Design review of a minibinder against Sedlin

The target was Sedlin from Ostreococcus tauri.

Target sequence: MGARPTFVAVANRENTLKFMRRSGSSVVEDDGATLRRAHAALDAIDAAVARGCGSGGASTTRYLGECHKTHETTTLGYANATGTKIALEYEGDVRVEDAVETFDAIAEAYARAASGAFADVGERIDSDALRRAVDALLAS

Starting binder sequence: MSPEELADRGYVRRIARDAWSHFLEPARRAGASPERSAAMLRKIDAFVEEEKVRVARERRERQRRRRA

Here is the predicted structure of the unmutated complex.
């Protein structure tokens, strides 16, 4: 019943884009635009983390809330202690509370896919399990 | 080189790498011909060049707004 994202991007600590997936209903129309939007979201996540680092040291705020917004889309950010960053783009408004389970599911699926050797050597994660898990969460 | 220029170079390098890994590499694994691979590489090169121009333009605009 809740809102579903139209775009998912997952990156490591160095902002290497390890995984991305668009729904068929995404407003992003081409590959270049998709990459640009993914990296803009990663920059916004980094900025949000920097603001949180100044907030008195609480480490429970991995759900960063709205990191980027256009008149058509809202992007929510996530960063955990291992350096994994996740951006979820939604068409329209979305509350961070409604995305928590989606972030957790993606983070878990990504962690399983990335547990192999050399996962952080600059190549994307090519995992059918991760792709299927993310496709089940995307808008149709 | 300014910190802003260094950051832009890092961005361009990352987006070029990601275009290769997310678009060219999967097509090659799916059996793209040498001709198709070359065409995709040309598109990636054009996109990367466009991004270099865009970030430089935006940097100059930020610097102009901040000038004393």
């Amino acid at each position: 019943m809740g809102a579903r994202p139209t775009f998912v991007a997952v990156a490591n600590r160095e902002n290497t884009l390890k995984f991305m997936r668009r729904s068929g209903s995404s407003v992003v129309e081409d590959d270049g635009a998709t990459l640009r939007r993914a990296h803009a979201a990663l920059d916004a996540i980094d900025a949000a983390v920097a603001r949180g680092c100044g907030s008195g040291g609480a480490s429970t705020t991995r759900y960063l809330g709205e990191c980027h917004k256009t008149h058509e889309t809202t992007t929510l950010g996530y960063a955990n202690a291992t350096g994994t960053k996740i951006a979820l783009e939604y068409e329209g408004d979305v509350r961070v509370e409604d995305a928590v389970e989606t972030f957790d599911a993606i983070a878990e699926a990504y962690a399983r896919a990335a547990s192999g050797a050399f996962a952080d050597v600059g190549e994307r994660i090519d995992s059918d399990a991760l792709r299927r898990a993310v496709d089940a969460l995307l808008a149709s | 080189m300014s910190p802003e220029e260094l950051a832009d170079r890092g961005y361009v390098r990352r987006i070029a790498r990601d275009a290769w890994s997310h678009f060219l590499e999967p097509a090659r694994r799916a059996g793209a011909s040498p001709e198709r691979s070359a065409a995709m590489l040309r598109k990636i090169d054009a996109f990367v060049e466009e991004e270099k121009v865009r970030v430089a333009r935006e940097r100059r605009e930020r610097q102009r707004r901040r000038r004393a």

No experiment stands behind the structures or binding outcomes described here; all are computed predictions.

Mutant 1. Y11D/F23H was predicted to be strongly deleterious relative to the starting design, which served as the first reference. Both positions lay in the binder's first helix, where Y11 had rested against target H39 and F23 against target M20, D31 and L35. The mutant could not be placed reliably on the target. Replacing two aromatic rings with a short acid and a polar imidazole probably removed useful nonpolar surface, although the cost could not be divided between them.

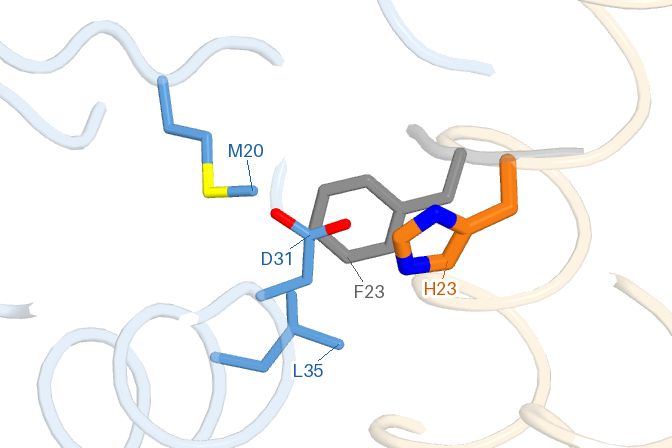
F23H is laid onto the earlier design's pose beside target M20, D31 and L35, with the old side chain gray, the new one orange and target residues blue. Dashes in these pictures mark polar contacts in a single prediction; the discussion ignores those that don't recur across predictions.

Mutant 2. S21Q/H22L was a poorer predicted binder than the reference. In the first helix, H22 had hydrogen-bonded to the backbone of target L17 and nestled among target L17, F19, M20 and R124, while the backbone of S21 had bonded to R124. The mutant's binding mode was uncertain. Leucine has no polar side-chain atoms to replace the histidine's hydrogen bond, which made H22L a plausible cause, but neither mutation was tested alone.

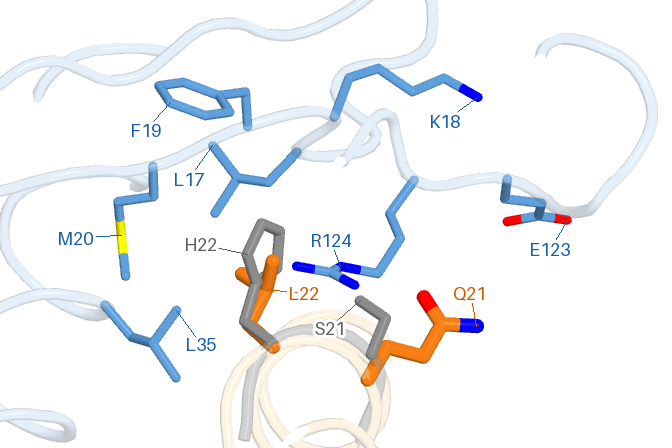
S21Q and H22L are shown with target L17, K18, F19, M20, L35, E123 and R124.

Mutant 3. F23K/F47Q underperformed badly in silico. F23 and F47, the latter in the binder's second helix, had both touched target L35, with F23 also reaching target M20 and D31, and F47 reaching target G32. No dependable complex emerged for the mutant. Lysine might in principle have paired with D31, but two flexible, polar side chains were probably poor substitutes for the rings covering this largely nonpolar patch.

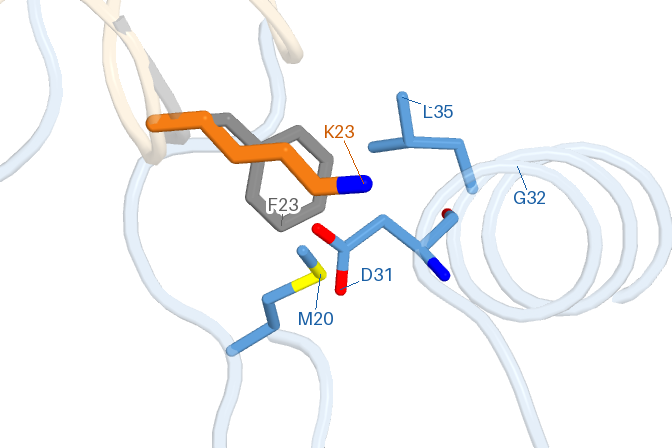
F23K is laid onto the earlier design's pose near target M20, D31, G32 and L35.

Mutant 4. I15W/D18T was expected to reduce affinity sharply. These residues sat about a turn apart in the first helix. I15 had fitted against target L35 and H39, and D18 had lain against target L17, hydrogen-bonding to its backbone and to H39. The mutant's position on the target was unresolved. Tryptophan may have been too bulky, and threonine may have been unable to reproduce the carboxylate's bonds; either or both could have been responsible.

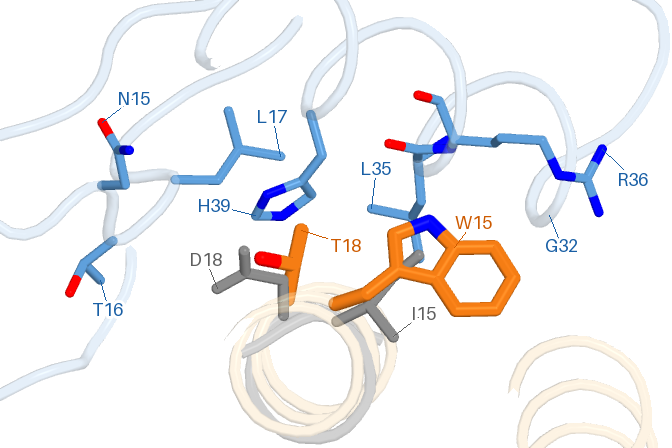
I15W and D18T are laid onto the earlier design's pose among target N15, T16, L17, G32, L35, R36 and H39.

Mutant 5. For Y11L, the predicted effect was negative. The tyrosine had leaned against target H39, and with leucine in its place the model no longer settled on a trustworthy arrangement. Since leucine is also hydrophobic, the result suggested that H39 was better matched by a broad aromatic ring than by nonpolar character alone. That reading also fitted the mutant containing Y11D.

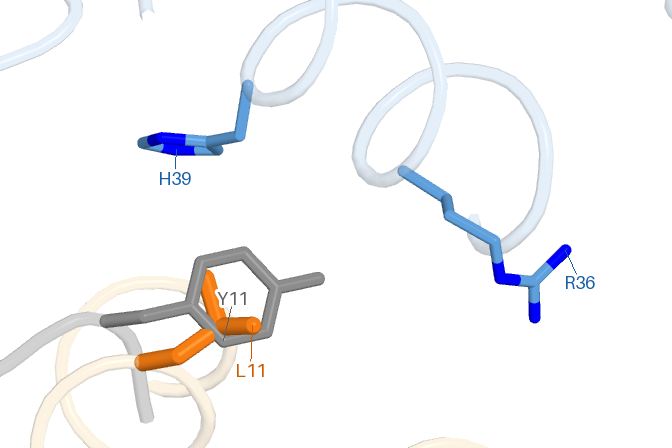
Y11L is shown beside target R36 and H39.

Mutant 6. F23Y/D45R was predicted to be strongly beneficial and became the reference. Y23 kept the phenylalanine's contacts with target M20, D31 and L35 and added a hydrogen bond to the backbone of D31. Unlike histidine or lysine, tyrosine preserved the six-membered ring while offering a polar tip, which plausibly suited a nonpolar patch with exposed backbone at its edge. Position 45, in the second helix, had no lasting contact with the target as either residue. F23Y therefore offered the more visible explanation, but an indirect contribution from D45R could not be excluded.

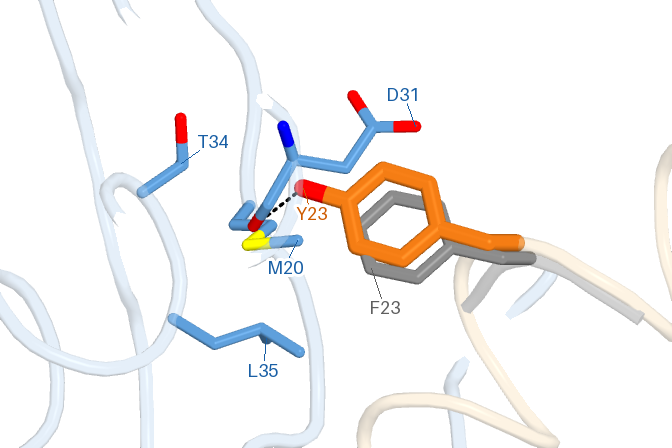
F23Y is shown with target M20, D31, T34 and L35.

Mutant 7. R29K/F47H underperformed the new reference in silico. At position 29 in the first helix, lysine kept the arginine's salt bridge to target D126, and the close approach of a like charge to target R124 was no longer seen. H47 still touched target G32 but lacked the phenylalanine's contact with target L35. The smaller, more polar ring seemed the likelier liability, though the two mutations were not separated.

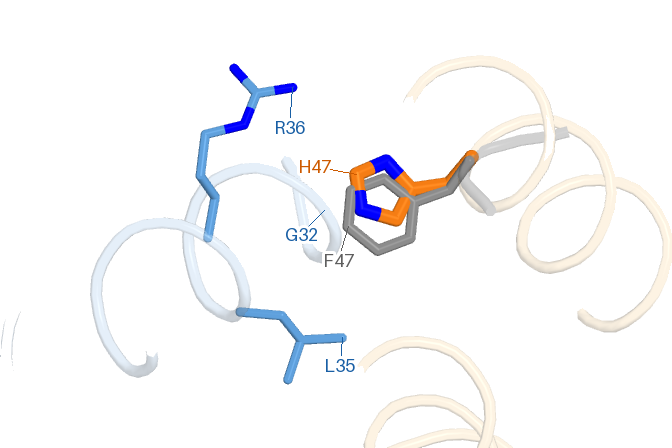
F47H is shown near target G32, L35 and R36.

Mutant 8. R29E/L41E was expected to enhance affinity, and both mutations were carried forward. R29 had paired with target D126 while sitting close to the positive target R124. E29 reversed this arrangement, forming a salt bridge with R124 while lying near the negative D126. Binder E25 also gained a salt bridge to R124, so two acids now converged on that arginine, which may have been the more rewarding partner. Position 41 in the second helix made no persistent target contact before or after. Glutamate there might have affected the binder's own fold or overall charge, so its share of the gain remained unknown.

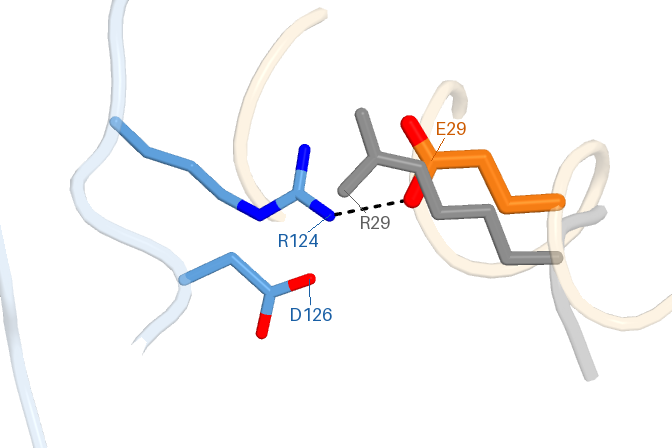
R29E is shown with target R124 and D126.

Mutant 9. The predicted effect of E25L/E41L was negative. Leucine at position 25 gave up the salt bridge to target R124 and only grazed target E123, and binder R17 lost its own contact with E123. Position 41, returned to its original leucine, still had no stable partner on the target. A hydrophobic residue may have been ill suited to this charged target loop, but the reversion at 41 could also have contributed.

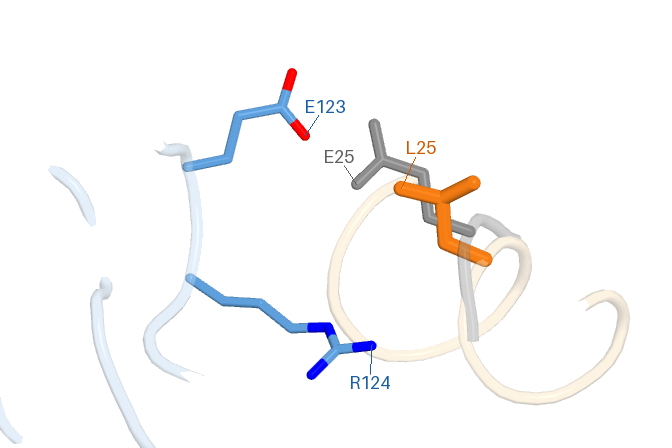
E25L is shown beside target E123 and R124.

Mutant 10. A19Y was a better predicted binder and took over as the reference. The alanine, in the first helix, had only brushed target L35, whereas the tyrosine lay against both L35 and target D31. As this was a single mutation, the gain could be assigned to it. The larger ring probably filled unused space along the target helix, next to the surface already covered by binder Y23.

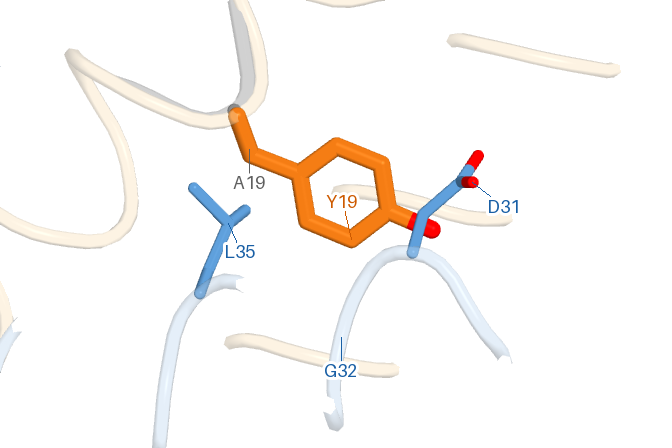
A19Y is shown with target D31, G32 and L35.

Mutant 11. E25D was predicted to be neutral, and the reference kept its glutamate. The shorter aspartate made only glancing contact with target R124, where E25 had formed a salt bridge. That particular bridge thus appeared dispensable, perhaps because binder E29 was also available to the arginine. Its loss was therefore unlikely to explain mutant 9 by itself, leaving the removal of negative charge or the change at position 41 as candidates.

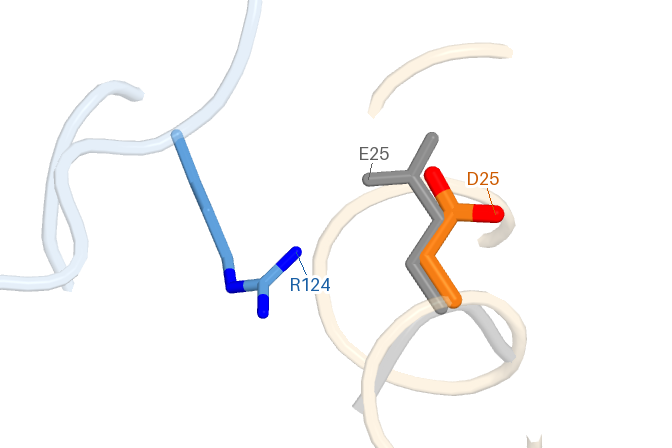
E25D is shown next to target R124.

Mutant 12. Y19H was a far poorer predicted binder. Histidine still touched target L35 but no longer reached target D31. Binder F47 gained a contact with target R36, while several interactions along the first helix disappeared: binder R14 against target N15, and the hydrogen bonds from binder R17 to target T16 and from binder D18 to the target L17 backbone. Alanine had also lacked the D31 contact, so the size of the penalty more likely reflected a shift in how the helix sat against the target's N15 to L17 loop.

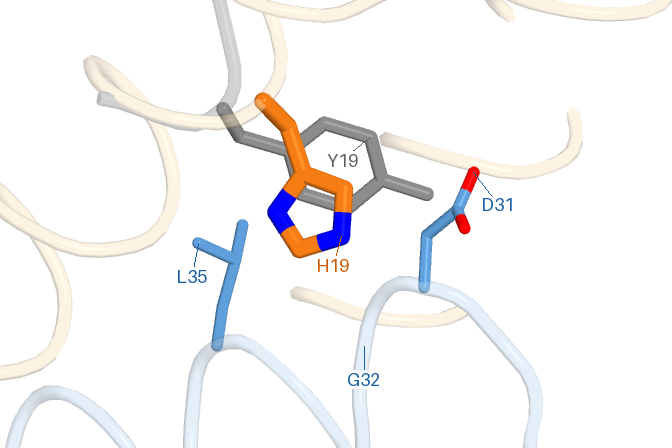
Y19H is shown near target D31, G32 and L35.

Mutant 13. I15T was predicted to be highly deleterious. The isoleucine had been seated against target L35 and H39, and the threonine version yielded no credible docked structure. Threonine is also beta-branched, but it is smaller and brings a hydroxyl into a hydrophobic contact. Together with the mutant containing I15W, this suggested a need for a nonpolar side chain of intermediate size.

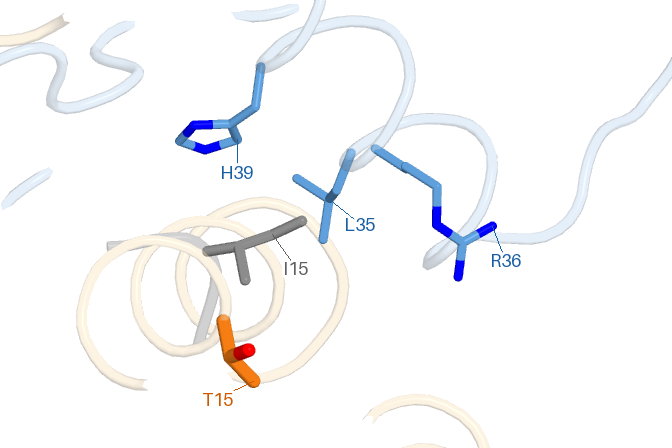
I15T is laid onto the earlier design's pose beside target L35, R36 and H39.

Mutant 14. R14E was expected to reduce affinity severely. The arginine, in the first helix, had lain along target N15, and no well-defined complex was obtained without it. That modest contact did not readily explain so large an effect. One possibility was that the new glutamate was repelled by the target's own E14, in the same loop as N15.

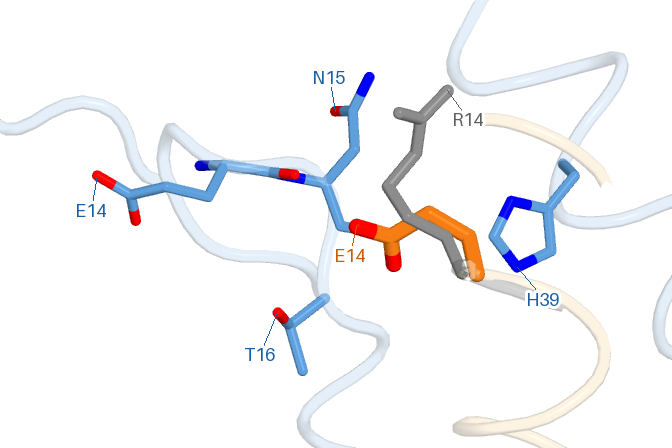
Binder R14E is laid onto the earlier design's pose near target E14, N15, T16 and H39.

Mutant 15. F47Y underperformed by a wide margin in silico. The tyrosine kept the phenylalanine's contact with target G32 and added hydrogen bonds to the G32 backbone and to target R36. However, binder D18 lost its bond to the backbone of target L17, as it had with Y19H. Accommodating the hydroxyl may have nudged the binder away from its preferred position, so that new hydrogen bonds came at the expense of the overall fit.

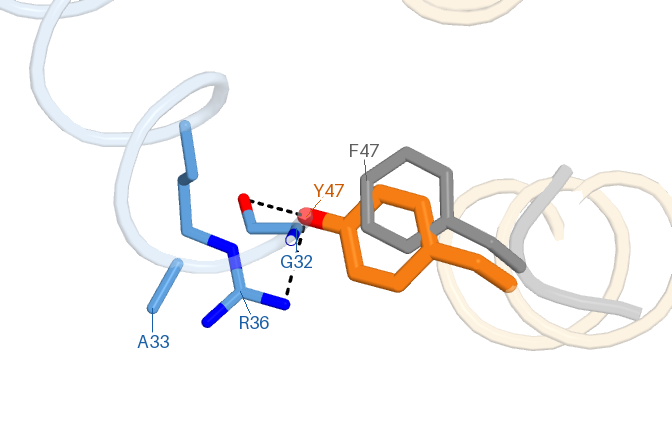
F47Y is shown with target G32, A33 and R36.

Mutant 16. R14N/Y19I had a strongly negative predicted effect. Asparagine at position 14 only skimmed target E14, N15 and H39, in place of the arginine's firmer contact with N15. Isoleucine at 19 retained target L35 but lost target D31. A new hydrogen bond from binder R17 to the backbone of target N15 evidently did not compensate. Both shorter side chains probably lacked reach, although their separate costs were unknown.

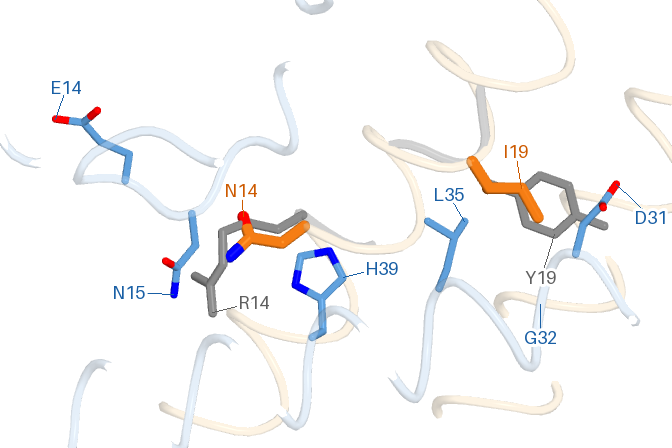
R14N and Y19I are shown among target E14, N15, D31, G32, L35 and H39.

The best design overall was mutant 10, which carried A19Y/F23Y/R29E/L41E/D45R. It was a far better predicted binder than the starting design, and its interface was modelled with confidence.

Final binder sequence: MSPEELADRGYVRRIARDYWSHYLEPAREAGASPERSAAMERKIRAFVEEEKVRVARERRERQRRRRA

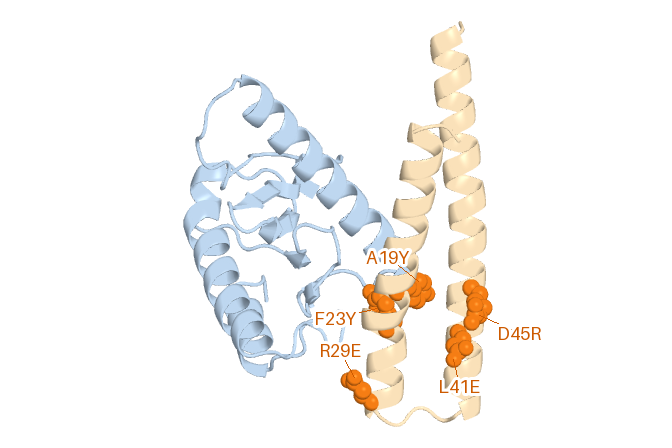
The whole final complex is shown with the target pale blue, the binder pale orange and the side chains that differ from the start as orange spheres.

The predictions favored a binder that covered the target helix from D31 to H39 with closely fitted hydrophobic and aromatic side chains. These were Y11 against target H39, I15 against target L35 and H39, Y19 and Y23 over target D31 and L35, and F47 against target G32. Tyrosine was preferred at 19 and was part of a large gain at 23, although its hydrogen bond to the D31 backbone did not persist in the final model. At 47, the plain phenyl ring was best left without a hydroxyl.

Along the neighboring target loop and strand, the predictions favored keeping the long, positive R14 beside target N15, and D18 and H22 bonded to the target L17 backbone, though those two were only changed in double mutants. Acids at binder positions 25 and 29 suited target R124, with either glutamate or aspartate tolerated at 25. The roles of binder E41 and R45 remained unresolved. The changes to avoid were smaller or more polar residues in the hydrophobic patch, an acid at binder position 14, and added hydrogen bonds that came with the loss of D18's hold on the target backbone.